# Mutating an antibody against an NTF2 domain-containing protein

The target is a eukaryotic NTF2 domain-containing protein.

Target sequence: MEEQVEMVGRAFVDHYYHLFDNDRAALSSLYQPTSILTFEGQKIVGVDDISSKLHQLPFDQSKHLISTIDSQPSSSSGGIMVFVSGSLQLPGEEHQLRFSQMFHLIPTPQGSFFVQNDIFRFNYG

Starting antibody Fv, numbered sequentially along each chain: VH: EVQLVESGGGLVQPGGSLRLSCAASGFTSSYFNAHWVRQAPGKGLEWVAYIGTLFDTKSYADSVKGRFTISADTSKNTAYLQMNSLRAEDTAVYYCARFLDSLFIVTGFAYWGQGTLVTVSS VL: DIQMTQSPSSLSASVGDRVTITCRASQSVGKYLAWYQQKPGKAPKLLIYSASTLQSGVPSRFSGSRSGTDFTLTISSLQPEDFATYYCQQLESRPFTFGQGTKVEIK

Modelled complex:
């Protein structure tokens, strides 16, 4: 159980940031109509609005460098909390931007997972 | 390579029991799930049951609820369908099926076994 | 339970014809719809998932589309190996119901 939750969390992080950095439009497949993204305090609901927000971010040719991944079961119903810390490297930028991101993955009726909650913060300091 | 192999079908009288097995191989994930889908002779496809082993999730079609029990042995990569109180309308080829090995993309059943025939008659 | 109404139940066509098969869901299933091909004595084969995504190894003459709760499988130029029965399946919620099937026969 605990090892499987950690394995799913790592697989998700690898998948998510690979898509973000290489095929951002494909991120829409990870969300559902009930999904909520909070990006730097801005709350966005639903697949189309979340996808639109993510596509508009000025992170073209970005590279996410992952430092830590923590995964926990959120309930007996199969949810998984994933907390990520790392840095975002942009072309032409000398300084990397530190960030934290939390995902709440919910099992689907099909046996996959989708992102119910997504919270992103830059870590200034 | 990914394979699903069903076994355990046969002829049984109404009210009888059978246990079907679905042995899976070639999967790279320790997370295991399986679906059962049946097809009566000359008829269409009917989804029957699901098990996901990460959180021991089970689900059944109303037509079999209370009579069929799905289970899994993850050490053997095998799912089981215990069928009790069998009826003539349960006569079908029983397939096990699985989504493409992706945890984050909803697909369809990319993997199917060959099927095992269950015949319920007097 | 979500009912999937598939039409037609059968059709006859010639090699080279454009074939369309429709499937209507009794309520919204989003894009969670798959199409399968089945030949006699064989297990079904996945053709399309998520309404319009072609499964790996499936010829590009197969395509899927969605308009609300109506879904269409199209074979742009029917080939001899395409004579089979086709099923749609919703994957929005359990039970994952199938349409009743469409048999495509050679004219």
């Amino acid at each position: 159980m605990e090892e499987q939750v950690e394995m799913v969390g790592r697989a998700f992080v690898d998948h998510y940031y690979h898509l973000f950095d290489n095929d951002r439009a494909a991120l829409s497949s990870l969300y559902q109509p009930t999904s909520i993204l909070t990006f730097e305090g801005q709350k966005i609901v639903g697949v189309d609005d979340i996808s639109s927000k993510l596509h508009q971010l000025p992170f073209d040719q970005s590279k996410h460098l992952i430092s830590t991944i923590d995964s926990q079961p959120s309930s007996s119903s199969g949810g998984i909390m994933v907390f990520v810390s790392g840095s975002l490297q942009l072309p032409g930028e000398e300084h990397q931007l530190r960030f934290s991101q939390m995902f709440h993955l919910i099992p689907t009726p099909q046996g996959s997972f989708f992102v119910q909650n997504d919270i992103f913060r830059f870590n200034y300091g | 390579e990914v394979q699903l192999v069903e076994s355990g079908g046969g002829l049984v009288q109404p009210g009888g029991s059978l246990r079907l097995s679905c042995a899976a191989s070639g999967f790279t994930s320790s997370y295991f799930n399986a679906h059962w889908v049946r097809q009566a002779p000359g008829k269409g496809l009917e989804w029957v049951a699901y098990i996901g082993t990460l959180f021991d999730t089970k689900s059944y079609a109303d037509s079999v609820k209370g009579r069929f029990t799905i289970s899994a042995d993850t050490s053997k990569n095998t799912a089981y369908l215990q069928m009790n109180s069998l009826r003539a309308e349960d006569t079908a080829v029983y397939y096990c099926a699985r989504f493409l090995d992706s945890l984050f993309i909803v697909t369809g059943f990319a993997y199917w076994g060959q099927g095992t025939l269950v015949t319920v008659s007097s | 339970d979500i009912q999937m109404t598939q039409s037609p139940s059968s059709l006859s066509a010639s090699v080279g014809d454009r074939v369309t098969i429709t499937c209507r869901a009794s309520q919204s299933v989003g894009k969670y719809l798959a199409w399968y091909q089945q030949k006699p004595g064989k297990a079904p084969k996945l053709l399309i998932y998520s309404a319009s995504t072609l499964q790996s190894g499936v010829p590009s003459r197969f395509s899927g589309s969605r308009s609300g709760t109506d879904f269409t499988l199209t074979i742009s130029s029917l080939q001899p190996e395409d004579f089979a029965t086709y099923y749609c399946q919703q994957l929005e919620s359990r039970p994952f119901t199938f349409g009743q099937g469409t048999k495509v026969e050679i004219k």

All structures and outcomes here are computed predictions about the interface, not measurements.

## 1. Light Leu91 to His and light Phe96 to Val

Light Leu91 hydrogen-bonds through its backbone to target Gln110, and light Phe96 rests against target Pro109 and Gln110. With both mutated, predicted affinity decreases sharply, so the starting design remains the baseline. The candidate cannot be placed reliably on the target, leaving the cause unclear.

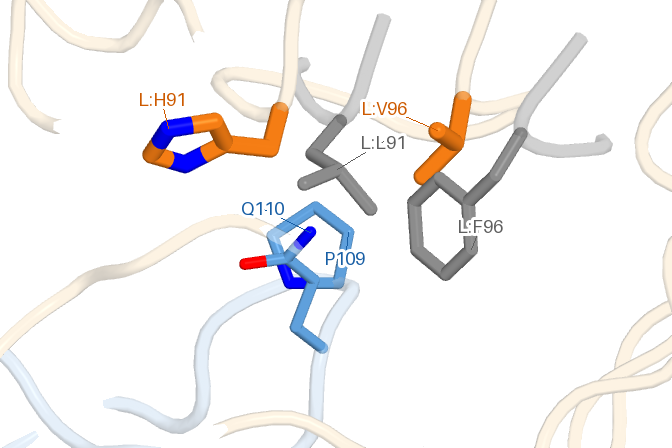
Light Leu91 to His and Phe96 to Val, with old side chains gray, new ones orange, and target Pro109 and Gln110 blue. These views use one predicted model apiece and draw its polar contacts as dashes; the discussion ignores those that don't recur across predictions.

## 2. Heavy Phe99 to Trp and heavy Val106 to Gly

Both original residues lie in CDR-H3 and touch target Gln110. The pair of mutations is predicted to be severely damaging, and no dependable complex emerges. Tryptophan may crowd the site, or glycine may loosen the loop.

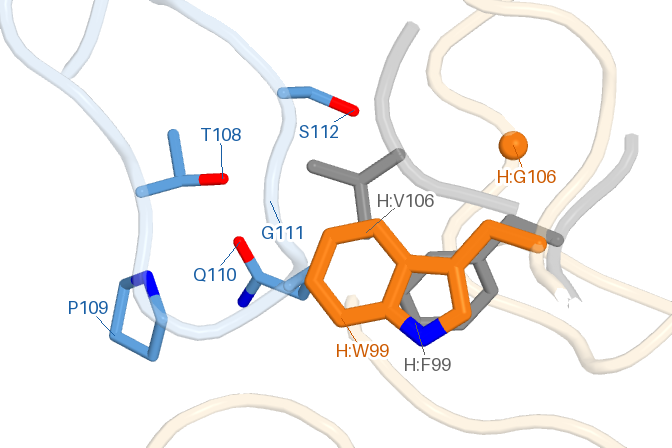
Heavy Phe99 to Trp and Val106 to Gly, laid onto the baseline's pose beside target Thr108 through Ser112.

## 3. Heavy His35 to Phe and heavy Phe104 to Leu

Heavy His35 has no consistent target contact, whereas heavy Phe104 nestles among target Val8, Ala11, Phe12, His15 and Phe113. Predicted affinity decreases greatly. The binding geometry is uncertain, but removing a ring from this largely nonpolar pocket is a plausible cause.

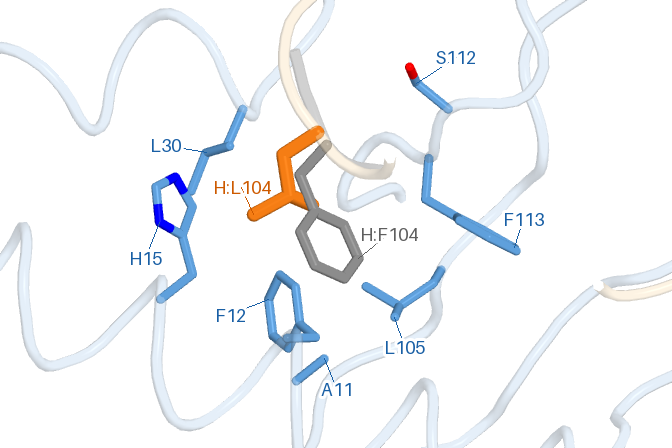
Heavy Phe104 to Leu near target Ala11, Phe12, His15 and Phe113.

## 4. Heavy Ser102 to Asn

Heavy Ser102, in CDR-H3, only grazes target Ser112. Predicted affinity increases with asparagine, and this candidate becomes the baseline. Heavy Asn102 brushes target His15 and Ser112, while the backbone of heavy Ile105 gains a hydrogen bond to target Ser112. With so little direct contact, the benefit may come from a change in loop shape.

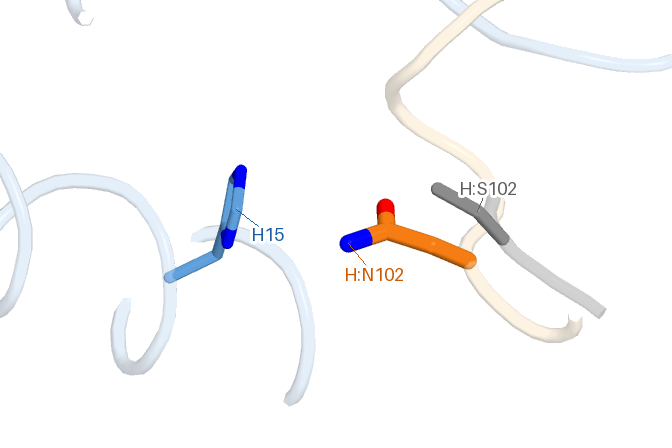
Heavy Ser102 to Asn beside target His15.

## 5. Heavy Asn102 to Tyr and light Arg94 to Leu

Heavy Asn102 lightly touches target His15 and Ser112. Light Arg94 leans on target Pro109 and hydrogen-bonds to its backbone. Replacing both is predicted to be highly damaging, and the new contacts cannot be read reliably. Leucine's side chain cannot donate a hydrogen bond, and tyrosine may be too bulky.

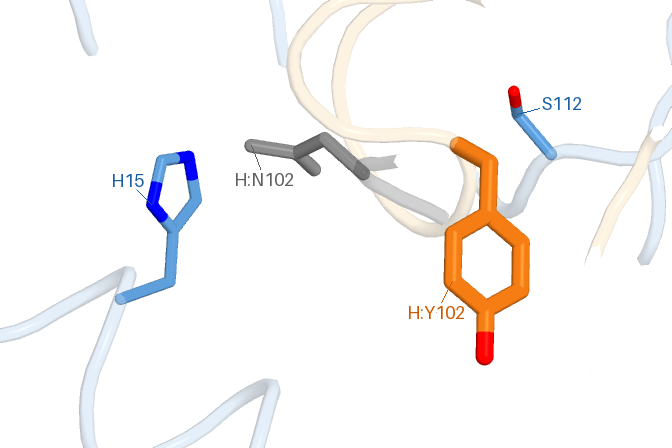
Heavy Asn102 to Tyr near target His15 and Ser112.

## 6. Light Tyr32 to His and light Phe96 to Tyr

Light Tyr32 hydrogen-bonds to target Gln32, while light Phe96 meets target Pro109 and Gln110. Predicted affinity decreases. Light His32 merely skims target Gln110, light Tyr96 keeps only its Gln110 contact, and heavy Ile105 loses its hydrogen bond. Histidine may be too short to reach target Gln32, and the added hydroxyl may displace the ring at light 96.

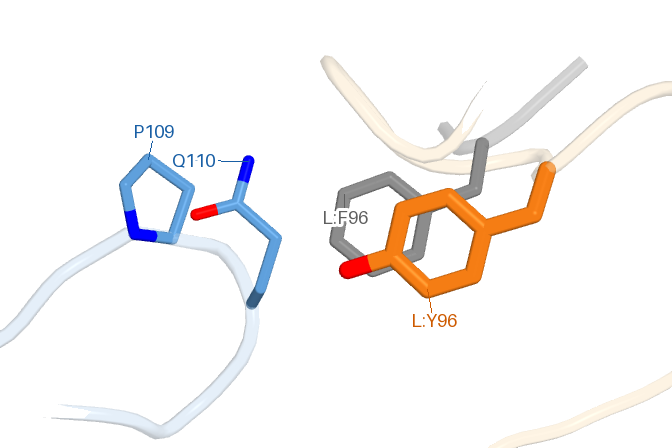
Light Phe96 to Tyr beside target Pro109 and Gln110.

## 7. Light Ser93 to Thr and light Phe96 to Gly

In CDR-L3, light Ser93 scarcely reaches target Pro109, and light Phe96 lies against target Pro109 and Gln110. These mutations are predicted to be damaging. Light Thr93 gains a backbone hydrogen bond to target Gln110, but light Leu91 and heavy Ile105 lose their hydrogen bonds. Light Gly96 hardly contacts the target, suggesting that the missing ring leaves a gap.

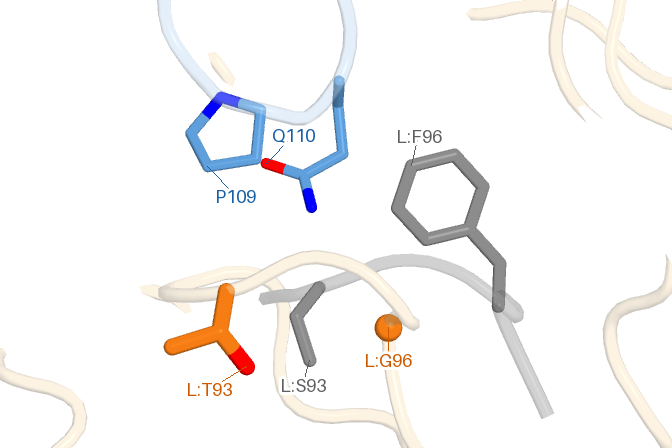
Light Ser93 to Thr and Phe96 to Gly near target Pro109 and Gln110.

## 8. Heavy Ile105 to Thr

The backbone of heavy Ile105 hydrogen-bonds to target Ser112. Threonine is predicted to be tolerated without clear gain, so the baseline keeps isoleucine. The bond fades to a faint contact, which suggests it is not decisive alone.

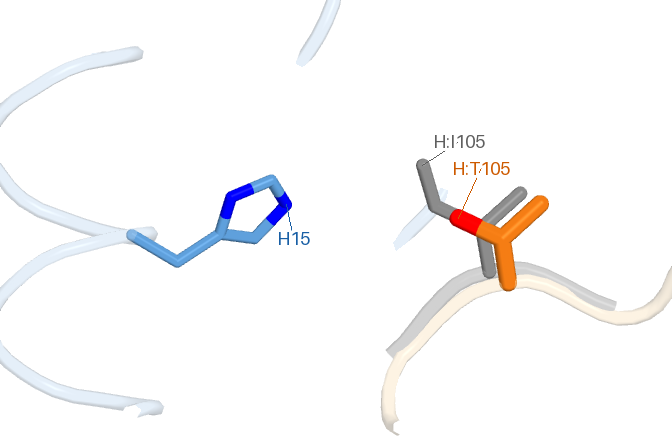
Heavy Ile105 to Thr near target His15.

## 9. Heavy Tyr31 to Ile and light Leu91 to Val

Heavy Tyr31, in CDR-H1, just brushes target Met7, and light Leu91 bonds through its backbone to target Gln110. The combination is predicted to be advantageous, and both mutations enter the baseline. Heavy Ile31 settles against target Gln4 and Val8, while light Val91 preserves the hydrogen bond. A compact, branched side chain probably suits the target's helix, although the light mutation may also contribute.

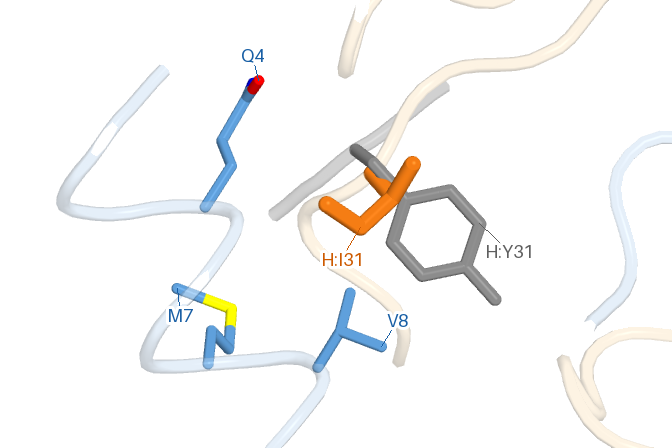
Heavy Tyr31 to Ile beside target Gln4, Met7 and Val8.

## 10. Heavy Leu54 to Ile and heavy Leu103 to Phe

Heavy Leu54 contacts target Gln4, Val5 and Phe113, and heavy Leu103 pairs backbone to backbone with target Phe113. Predicted affinity is essentially unchanged, and the baseline stands. Heavy Ile54 meets target Val8 and Phe113, while heavy Phe103 retains the pairing, which uses no side-chain atoms. Other changes may cancel out: heavy Asn33 gains a hydrogen bond to target Gly111 as heavy Ile105 loses its bond to target Ser112.

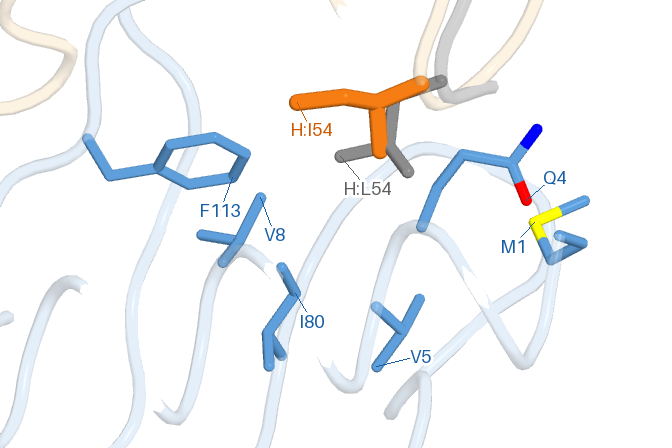
Heavy Leu54 to Ile among target Gln4, Val5, Val8 and Phe113.

## 11. Heavy Val106 to Met and light Phe96 to Met

Both baseline residues press against target Gln110. With two methionines, predicted affinity decreases. Both keep that contact, with heavy Met106 also reaching target Thr108 and light Met96 reaching target Pro109. New hydrogen bonds form elsewhere, though light Glu92 loses one to target Gln110. The contacts do not readily explain the decline.

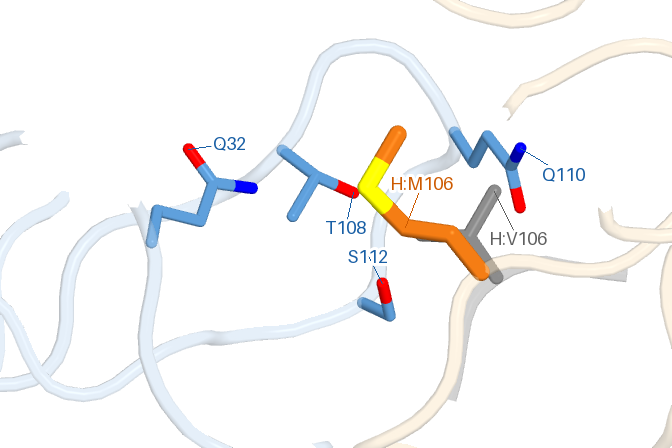
Heavy Val106 to Met near target Gln32, Thr108, Gln110 and Ser112.

## 12. Heavy Val106 to Thr and light Phe96 to Val

The same two neighbors of target Gln110 change again. This time a large decrease in predicted affinity follows. Both new residues make only glancing contacts, and light Glu92 again loses its hydrogen bond. Despite gains elsewhere, a more polar residue and a smaller one probably enclose target Gln110 poorly.

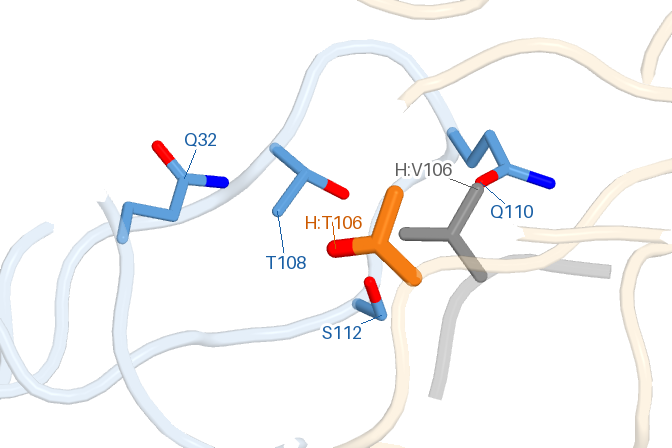
Heavy Val106 to Thr near target Gln32, Thr108, Gln110 and Ser112.

## 13. Heavy Leu54 to Thr and heavy Val106 to Ile

Heavy Leu54, in CDR-H2, sits against target Gln4, Val5 and Phe113, and heavy Val106 against target Gln110. Predicted affinity increases, making this the baseline. Heavy Thr54 touches target Gln4 and Val5, and both its backbone and heavy Thr53 hydrogen-bond to that glutamine. Heavy Ile106 adds contact with target Thr108, and heavy Asn33 bonds to the backbone of target Gly111. The smaller threonine may let its loop approach the helix, but neither mutation is tested alone.

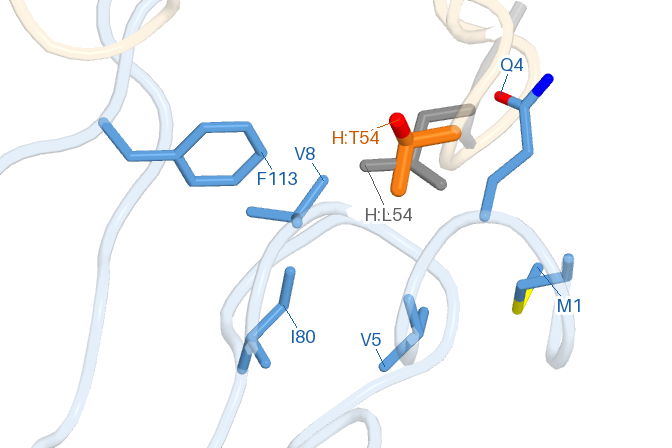
Heavy Leu54 to Thr among target Gln4, Val5, Val8 and Phe113.

## 14. Heavy Ile105 to Leu and heavy Ile106 to Val

Heavy Ile105 bonds through its backbone to target Ser112, and heavy Ile106 touches target Thr108 and Gln110. The pair is predicted to be advantageous and joins the baseline. Heavy Leu105 keeps the bond, and the restored valine gives up target Thr108. Heavy Asn33, Tyr50 and Thr54 gain packing against target Gly111, Gln110 and Phe113, respectively, suggesting that the antibody seats more snugly overall.

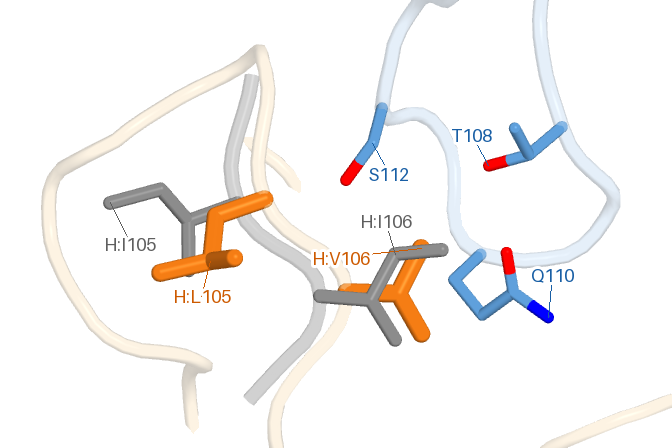
Heavy Ile105 to Leu and Ile106 to Val beside target Thr108, Gln110 and Ser112.

## 15. Light Tyr32 to Val and light Ser93 to Val

Light Tyr32 now only skims target Gln32, as light Ser93 does target Pro109. Predicted affinity decreases on mutation. Light Val32 grazes target Gln110, light Val93 has no lasting contact, and heavy Asn33 stops packing against target Gly111. These peripheral positions may help orient the antibody.

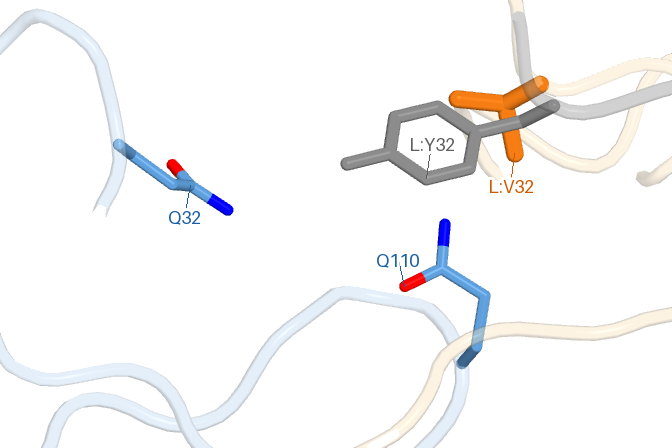
Light Tyr32 to Val near target Gln32 and Gln110.

## 16. Heavy Phe104 to Leu

Heavy Phe104 still occupies the pocket formed by target Val8, Ala11, Phe12, His15 and Phe113. Leucine is predicted to be severely damaging. It retains only target His15, and heavy Tyr50 and Thr54 also lose contacts. This isolates one mutation from candidate 3 and suggests that hydrophobicity is not enough: the broad ring spans a pocket that leucine cannot fill.

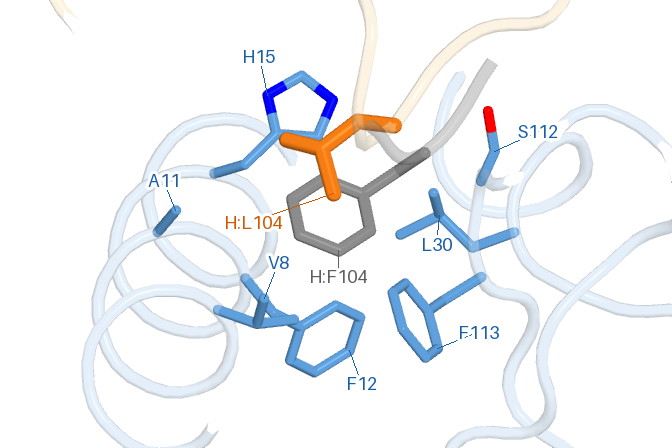
Heavy Phe104 to Leu among target Val8, Ala11, Phe12, His15 and Phe113.

## The final design and what the target favors

Candidate 14 is the best design, with predicted affinity far above the start. It carries heavy Tyr31 to Ile, Leu54 to Thr, Ser102 to Asn and Ile105 to Leu, plus light Leu91 to Val.

Final sequence: VH: EVQLVESGGGLVQPGGSLRLSCAASGFTSSIFNAHWVRQAPGKGLEWVAYIGTTFDTKSYADSVKGRFTISADTSKNTAYLQMNSLRAEDTAVYYCARFLDNLFLVTGFAYWGQGTLVTVSS VL: DIQMTQSPSSLSASVGDRVTITCRASQSVGKYLAWYQQKPGKAPKLLIYSASTLQSGVPSRFSGSRSGTDFTLTISSLQPEDFATYYCQQVESRPFTFGQGTKVEIK

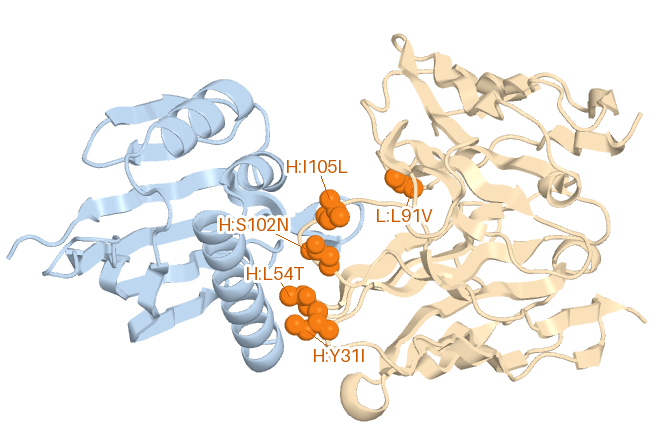
The final complex, with the target pale blue, the antibody pale orange and side chains that differ from the start as orange spheres.

The predictions most clearly favor phenylalanine at heavy 104, between the target's helix and its Phe113. Nearby, heavy Phe55 covers a nonpolar patch including target Met1, Val5 and Ile80. Compact heavy Ile31 and Thr54 appear to suit this side of the interface, though each arrives with a second mutation.

Around target Gln110, the favored designs keep aromatic heavy Phe99 and light Phe96, with a branched, nonpolar residue at heavy 106. Light Arg94 and heavy Asn33 supply hydrogen bonds to the neighboring target backbone. Heavy 103 and 105 and light 91 bond through their own backbones and accept some substitutions, while asparagine is preferred over serine at heavy 102.

The predictions argue against shrinking heavy Phe104. They also caution against replacing light Phe96 or light Tyr32: every candidate that does so has lower predicted affinity, although always alongside another mutation.